The surface this nanobody covered lay near the C-terminal end of a DUF7674 domain-containing protein from an unclassified Bacteroidota organism. It was mostly helical, with leucines and an isoleucine set among polar and charged side chains. All structures and outcomes described here were computed, and none was measured in an assay.

Target sequence: METRIHKALYQWFPDAFSDDKKSVIESDYITLRRLAKYEIKLINGNCENKTEPFKIINLLYSEGSLYEKNTIENEFLKVIASEEKSMTLQEHLNLMPEALRSIYLKVILQN

Starting nanobody, numbered sequentially rather than by an antibody scheme: QVQLQESGGGLVQPGGSLRLSCAASGTDEVPALLGWYRQAPGKERELVASIVADGLAYYAESVEGRFTISRDNVKNTLYLQMNSLKPEDTAMYYCRDRFENSWGQGTQVTVSS

This is the structural model for those sequences.
């Protein structure tokens, strides 16, 4: 069955998933990890839309169930945090909606 | 290279206050992300609070409203102001420089009547 996360991410970021087979619905785990990798590419390419994945993730998180919040933390934020460095931290925080920033810091520090 | 040294721990009564300090040395750069952690006997070490170089802070739910993290980037010193202390705050407190993955040796906080 298609989840709230899967539906939103495919609707808002079709380019992140353009190579998918149409009949396969991937898990929230895989879908979020793929969006995280897409966001890293947007950041590295300094793309105009690099803030958009954070905005949509923040909306999903803020109204999310415990499952959705934990999955976003573990599969989206943790992937981005794994590439975080001291010189890029402030730039990346500035790309995030304010409510997401403290959650991101928690994710970085728990690893 | 980076060396961290905590101070300011001690014995206080419930409802009391303490201010912990963590002095960083061995680097010219301002640490991007500093944190306070604590470990009570028989428990896992847990994050208490963290602060970015520009002052954005995170607090664990158990200490929010009672503890305040701050930093002085000129002195390269991290602080934790602990108010309204409870017996469950008793632990060894450690500071950490996240990106150097450096830890201090810890300072003991004991809250007891």
């Amino acid at each position: 069955m298609e989840t709230r996360i899967h539906k939103a991410l495919y609707q808002w970021f079709p380019d992140a998933f353009s190579d998918d087979k149409k009949s396969v619905i991937e898990s929230d785990y895989i879908t979020l990890r793929r969006l995280a990798k897409y966001e890293i590419k947007l950041i590295n390419g300094n793309c105009e839309n690099k803030t958009e994945p954070f905005k949509i993730i923040n909306l999903l998180y803020s109204e999310g169930s415990l499952y959705e919040k934990n999955t976003i933390e573990n599969e989206f934020l943790k992937v981005i945090a794994s590439e975080e460095k001291s010189m890029t931290l402030q730039e990346h925080l500035n790309l995030m909606p304010e409510a997401l920033r403290s959650i991101y810091l928690k994710v970085i520090l728990q690893n | 290279q980076v060396q961290l040294q905590e101070s300011g721990g001690g014995l206080v009564q419930p409802g009391g206050s303490l201010r912990l300090s963590c002095a960083a040395s061995g680097t010219d750069e301002v640490p991007a992300l500093l944190g306070w952690y604590r470990q009570a006997p028989g428990k896992e070490r847990e994050l208490v609070a963290s602060i970015v170089a520009d002052g954005l802070a995170y607090y664990a739910e158990s200490v929010e409203g009672r503890f305040t993290i701050s930093r002085d980037n000129v002195k390269n010193t991290l602080y934790l102001q602990m108010n309204s202390l409870k017996p469950e705050d008793t632990a060894m407190y450690y500071c950490r420089d996240r990106f150097e993955n450096s830890w201090g040796q810890g300072t003991q906080v004991t809250v007891s009547s």

At the outset, binder L33 in CDR1, L47 in the framework, S50 in CDR2 and R98 in CDR3 gathered around target L109, whose backbone formed a hydrogen bond with framework Y37. CDR2 also covered the target's L89, Q90, L93, R101, L105 and K106, while CDR3 reached its E84–K85 loop. Each step mutated the working design, the best found up to that point, and was judged against it.

The first step combined A32->F in CDR1, D54->E in CDR2 and F99->Y in CDR3, and the predicted consequence for complex formation was a large loss. Binder A32 had rested on target S86, D54 had hydrogen-bonded to Q90, and F99 had lain across E84, K85, S86 and L89. The variant could not be placed reliably, so its contacts were unknown. All three side chains had grown, which made crowding a possible cause.

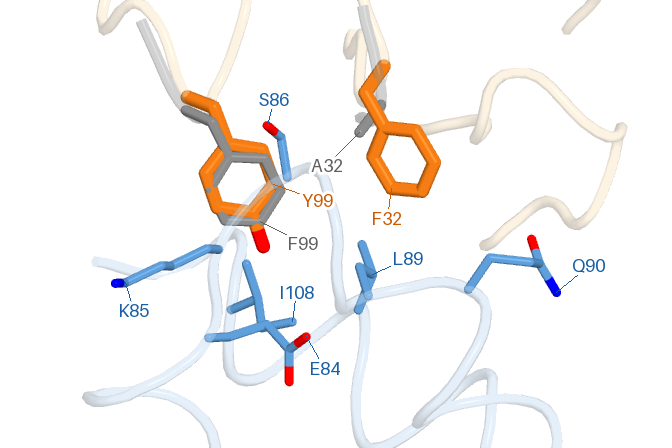
F99->Y and A32->F near target E84, K85, S86 and L89, with old side chains in gray, new ones in orange and target residues in blue. The close-ups each come from a single predicted structure, whose polar contacts are dashed; some don't hold up in repeat predictions, and the text doesn't count them.

In terms of modelled binding, R96->S with F99->R, both in CDR3, was a long step backward. Binder R96 had only grazed target L109 and N111, whereas F99 had a broad footprint. No dependable complex emerged. Arginine might in principle pair with target E84, but it is a poor substitute for a flat, nonpolar ring against L89.

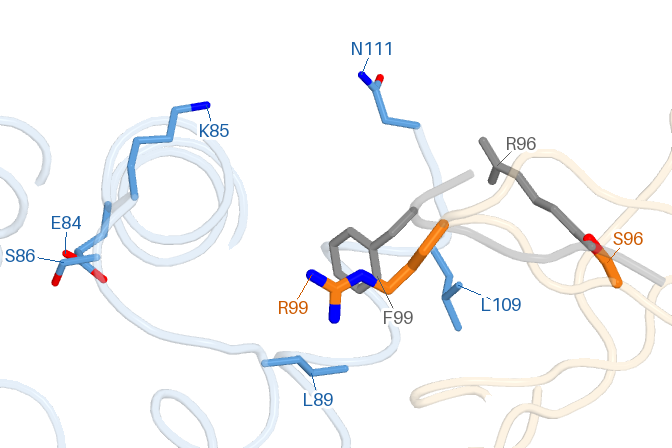
F99->R and R96->S with target E84, K85, S86, L89, L109 and N111.

In silico, D54->N, Y58->D and F99->E together lowered affinity sharply. The binding geometry was left unresolved. Two aromatic binder residues had become acids: Y58 of CDR2, which had leaned on target K106, and F99, beside K85. Any attraction to those lysines may have been outweighed by lost packing and the cost of stripping water from carboxylates.

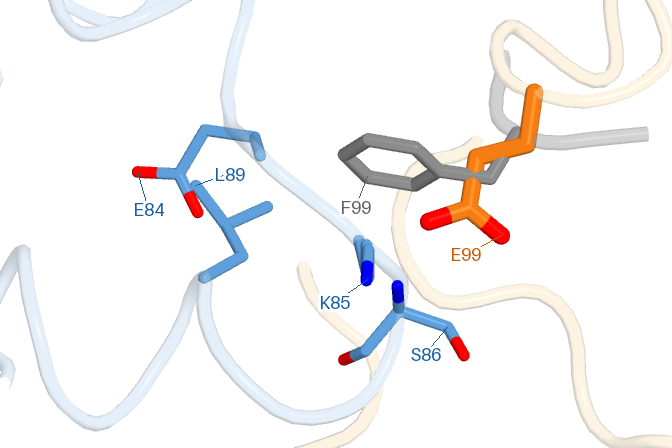
F99->E beside target E84, K85, S86 and L89.

The CDR1 mutations A32->W and L33->V weakened predicted binding. Binder L33 had reached target L105, I108 and L109, a nonpolar cluster well suited to leucine. Valine is shorter, and tryptophan demands far more room beside target S86 than alanine does. Either could have mattered, but there was no trustworthy model of the complex to consult.

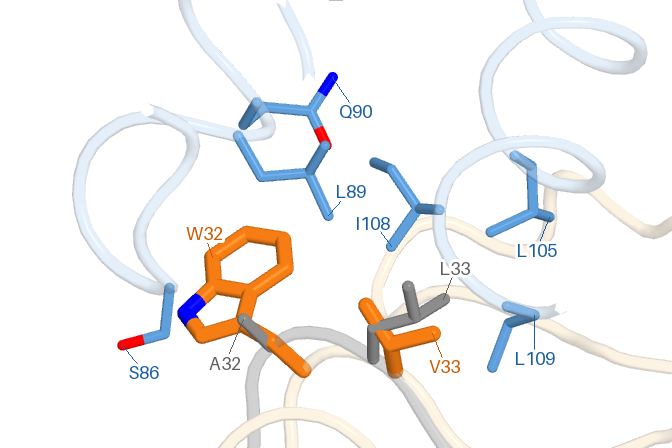
L33->V and A32->W with target S86, L105, I108 and L109.

For D54->I with R98->Y, the computed result was a gain, and this variant became the working design. Binder I54 still lay against target Q90, though without the aspartate's hydrogen bond. Y98 preserved the arginine's hydrogen bond to the backbone of target I108 and its packing on I108 and L109, while binder Y58 gained contact with L105 and L109. Removing two charges from the border of a hydrophobic patch plausibly eased its burial, although neither mutation could be credited separately.

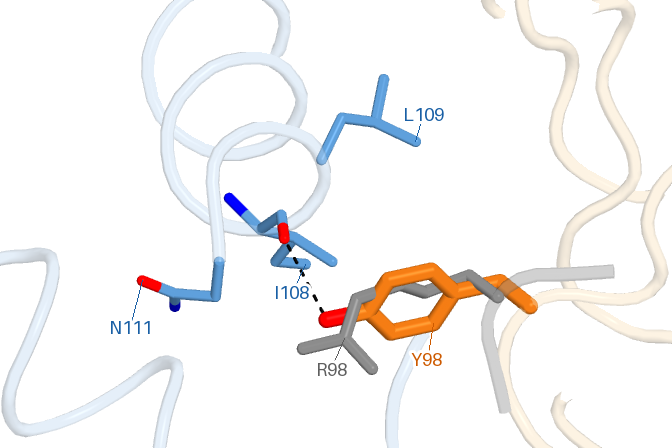
R98->Y beside target I108, L109 and N111.

Pairing V52->T in CDR2 with E100->G in CDR3 set predicted binding back. Binder V52 had touched target L89, L93 and L105, but threonine kept only L105, and binder Y58 slipped off L109. Threonine has valine's shape with a hydroxyl in place of one methyl, making it a less natural partner for leucines. Binder position 100 had no lasting contact in either form, though glycine could have loosened the loop.

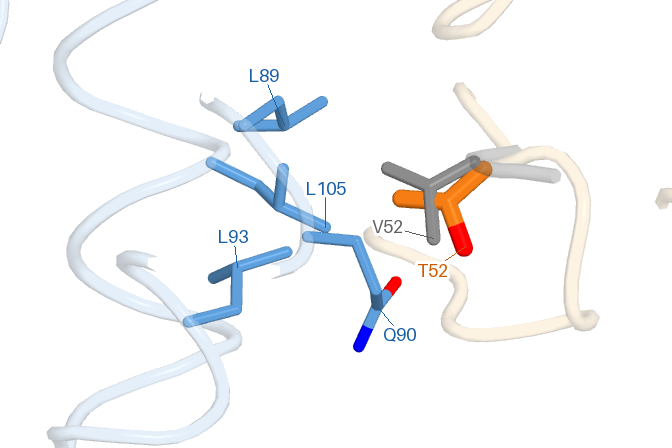
V52->T among target L89, Q90, L93 and L105.

V52->T was next combined with V30->P in CDR1, and affinity was again expected to fall. Binder T52 reached only target L105, and Y58 once more lost L109. Binder L33 picked up target L89, while position 30 stayed clear of the interface. The repeated pattern suggested that threonine carried a cost in this setting, though it had not been tested alone.

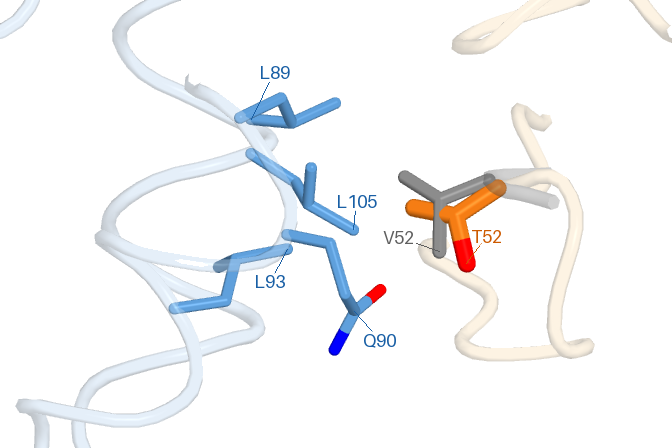
V52->T with target L89, L93 and L105 nearby.

Y58->Q with Y98->M greatly weakened modelled binding. The two binder tyrosines had flanked target L109, with Y58 also covering L105 and K106, and Y98 engaging I108. Both rings gave way to flexible chains, and the nanobody had no convincing placement. Glutamine's polarity and methionine's lack of a hydroxyl were both possible liabilities.

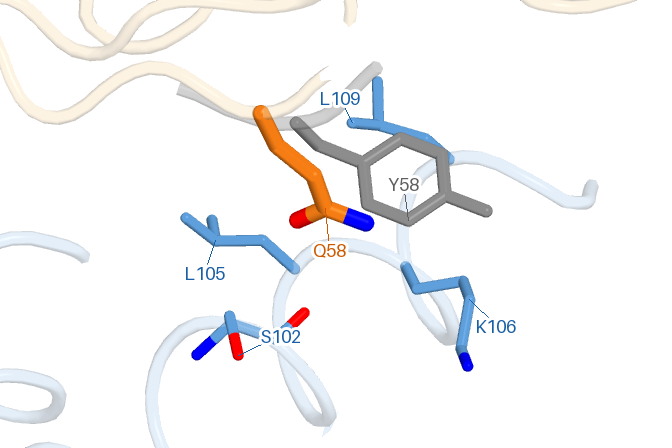
Y58->Q beside target S102, L105, K106 and L109.

The CDR2 mutations S50->N and I54->L brought a large predicted loss in complex formation. Binder N50 stayed against target L109 and added a hydrogen bond to the backbone of L105, and L54 remained on Q90. Elsewhere, however, binder L33 lost target L105, and V52 lost L89 and L93. The new polar bond apparently did not repay the disruption of nonpolar packing around it.

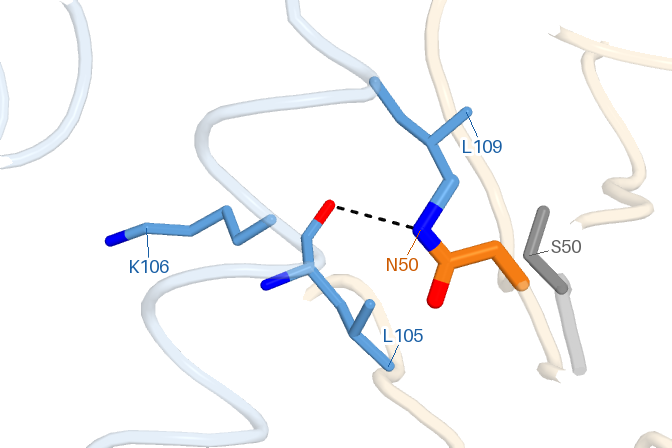
S50->N with target L105, K106 and L109.

A32->G with Y58->K fell far behind the working design in predicted binding. The complex was too uncertain for its contacts to be read. Glycine removed the methyl group that had met target S86, while lysine brought a positive charge to a binder position adjoining target K106, L105 and L109. Repulsion and poorer nonpolar coverage were reasonable suspects.

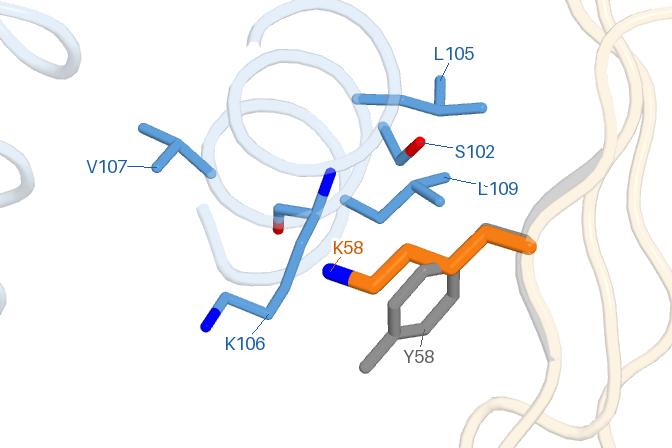
Y58->K laid onto the earlier design's pose, near target L105, K106 and L109.

By the calculations, L56->Y in CDR2 with F99->D reduced affinity steeply. Binder L56 had fitted among target L93, R101 and L105, where a longer, rigid tyrosine might not be accommodated. Aspartate at binder position 99 exchanged a ring for a negative charge near target E84. With no credible bound arrangement, these explanations remained conjecture.

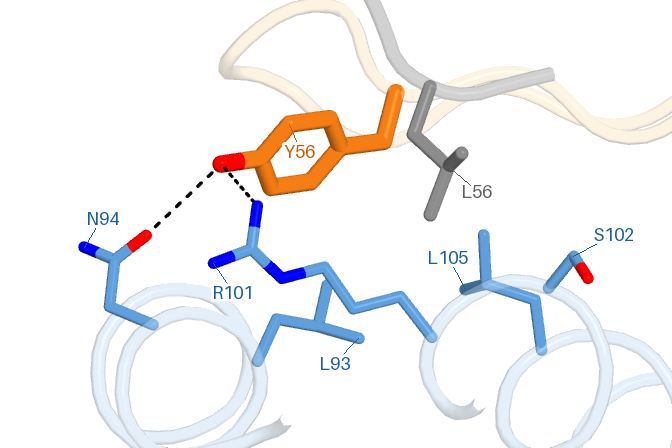
L56->Y among target L93, R101, S102 and L105.

Y58->K, Y98->H and F99->W together left predicted binding much weaker. This variant also failed to settle into a clear binding mode. Histidine and tryptophan kept rings in CDR3, but histidine offered less nonpolar surface to target I108 and L109, and tryptophan needed more space beside S86 and L89. Because lysine had returned at binder position 58, the step said little about either ring individually.

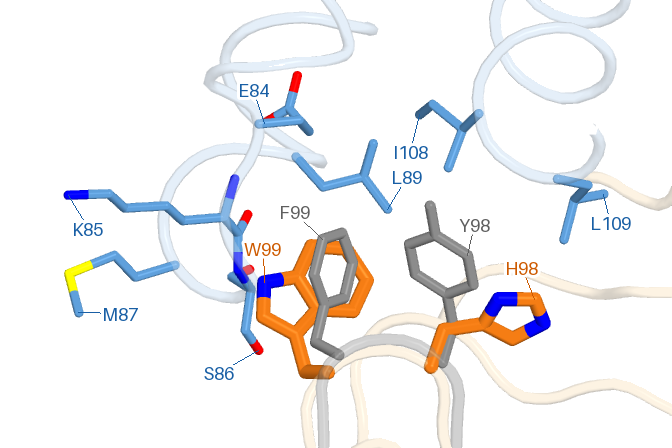
F99->W and Y98->H laid onto the earlier design's pose, with target E84, K85, S86, L89, I108 and L109.

The outcome computed for I54->V, Y58->F and Y98->R was a large loss. Binder V54 stayed on target Q90, but F58 retained K106 and L109 without L105, and binder L56 lost L93. R98 hydrogen-bonded to the backbone of both I108 and N111, yet no longer packed on L109. As with S50->N, an added hydrogen bond came with thinner coverage of the target's leucines, which may have counted for more.

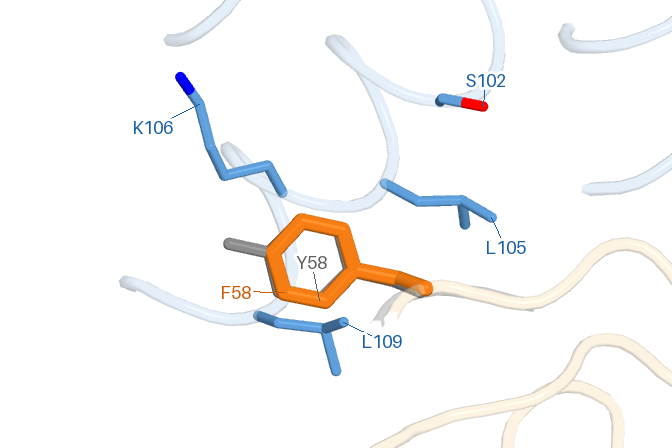
Y58->F beside target S102, L105, K106 and L109.

In modelled binding, L56->F, Y58->L and Y98->S amounted to a step backward. Binder F56 touched only target R101, giving up L93 and L105. L58 held L105 and K106 but not L109, and S98 merely brushed L109, with no hold on I108. Framework L47 of the binder also lost L109. Larger and smaller side chains alike had left hydrophobic surface less well covered, the likely source of the decline.

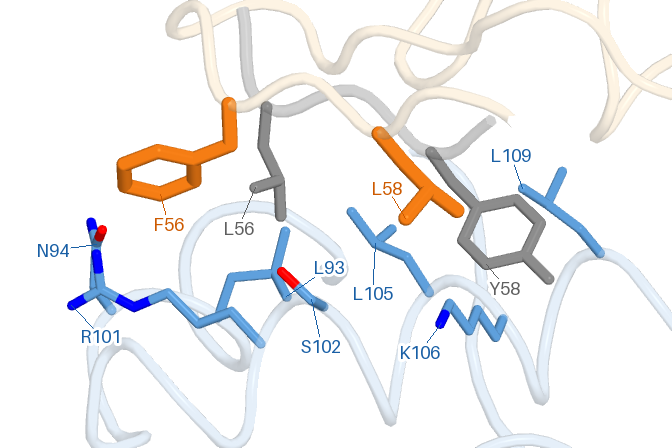
L56->F and Y58->L with target L93, R101, L105, K106 and L109.

L33->P with I54->V was expected to lower affinity severely. In the working design, binder L33 lay on target L105 and L109, and I54 on Q90; for the variant, no reliable contacts could be assigned. Proline lacks leucine's reach and constrains the backbone, so it may have distorted CDR1, although valine could have contributed too.

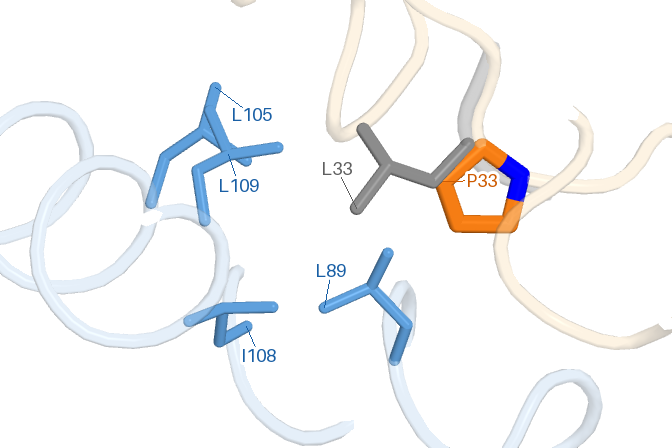
L33->P laid onto the earlier design's pose, near target L89, L105, I108 and L109.

Three adjacent CDR2 mutations, V52->T, A53->V and I54->G, strengthened predicted binding, and all were carried into the working design. Binder T52 again kept only target L105, but this time Y58 held on to L109. V53 came into light contact with target Q90, and G54 hydrogen-bonded to that residue through its own backbone. Glycine permits turns that other residues disfavor, and may have let the loop approach Q90 more favorably. Threonine's earlier cost was evidently offset or absent in this context.

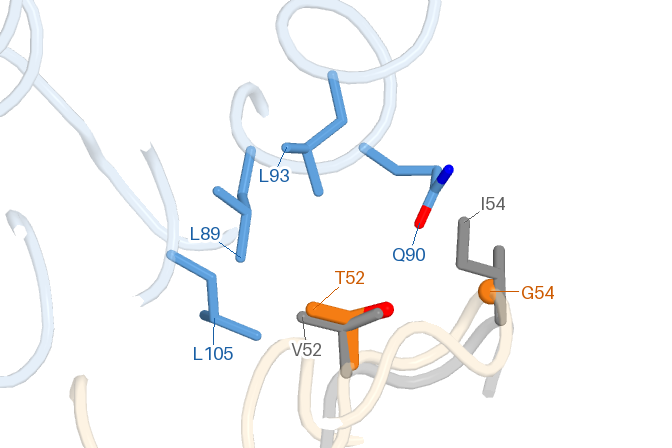
V52->T and I54->G with target L89, Q90, L93 and L105.

G54->N, L56->I and F99->Q produced a large loss in computed complex formation. The model offered no firm placement. Asparagine altered the binder residue whose backbone had just engaged target Q90, isoleucine changed the branching of the side chain facing L93 and L105, and glutamine removed the ring from L89. The damage could not be apportioned among them.

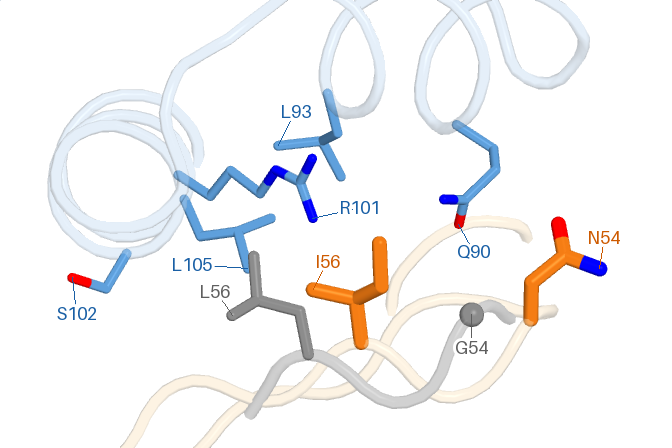
L56->I and G54->N with target Q90, L93, R101 and L105.

V30->P with Y58->V improved on the working design in predicted binding, and both mutations were kept. Binder V58 retained target L105 and K106, released L109 and gained S102. A compact nonpolar side chain seemed to suit this face of the helix, although the contacts alone did not explain the gain. P30 made no persistent contact and might have helped by stiffening CDR1, but it had also appeared in a losing pair.

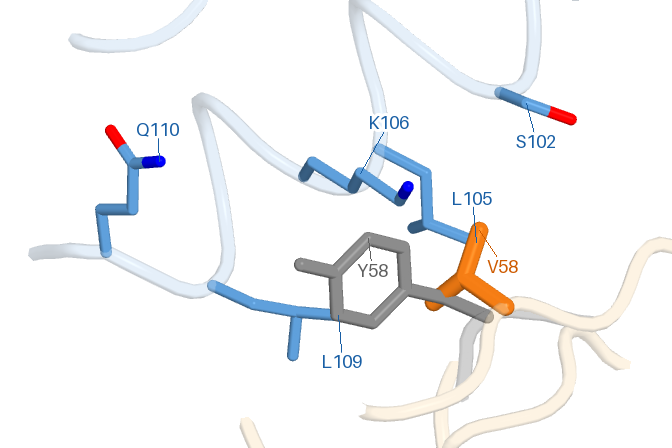
Y58->V beside target S102, L105, K106 and L109.

That variant was the best overall, predicted to bind far better than the starting nanobody and through a confidently modelled interface. It carried V30->P, V52->T, A53->V, D54->G, Y58->V and R98->Y.

Final sequence: QVQLQESGGGLVQPGGSLRLSCAASGTDEPPALLGWYRQAPGKERELVASITVGGLAVYAESVEGRFTISRDNVKNTLYLQMNSLKPEDTAMYYCRDYFENSWGQGTQVTVSS

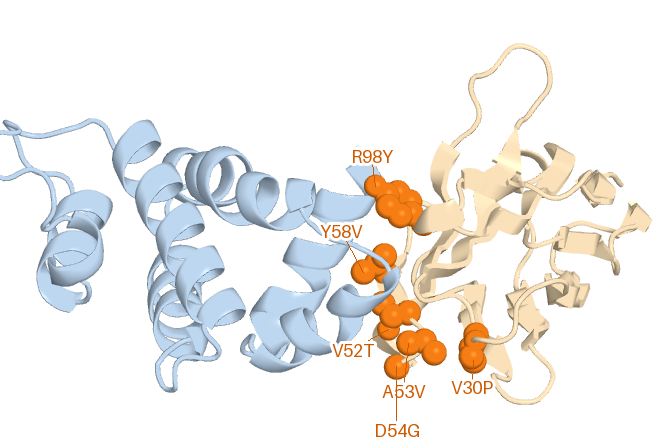
The whole final complex, with the target in pale blue, the binder in pale orange and side chains that differ from the start as orange spheres.

The predictions favored a binder that covered the target's L89, L93, L105, I108 and L109 with well-fitted, largely nonpolar side chains. On the binder, this meant leucine at 33 and 56, phenylalanine at 99, and tyrosine at 98, which both packed and hydrogen-bonded to the target backbone. Small residues at 32 and 50, with framework L47, completed the fit. Valine served at 58, and glycine at 54 offered its backbone to target Q90, with T52 accepted in the company of V53 and G54.

The predictions disfavored variants that replaced F99, L33 or L56, put charged or strongly polar side chains at 58, enlarged A32, or gained hydrogen bonds while surrendering leucine contacts. Since every mutation was tested alongside others, these preferences applied most securely to the combinations in which they appeared.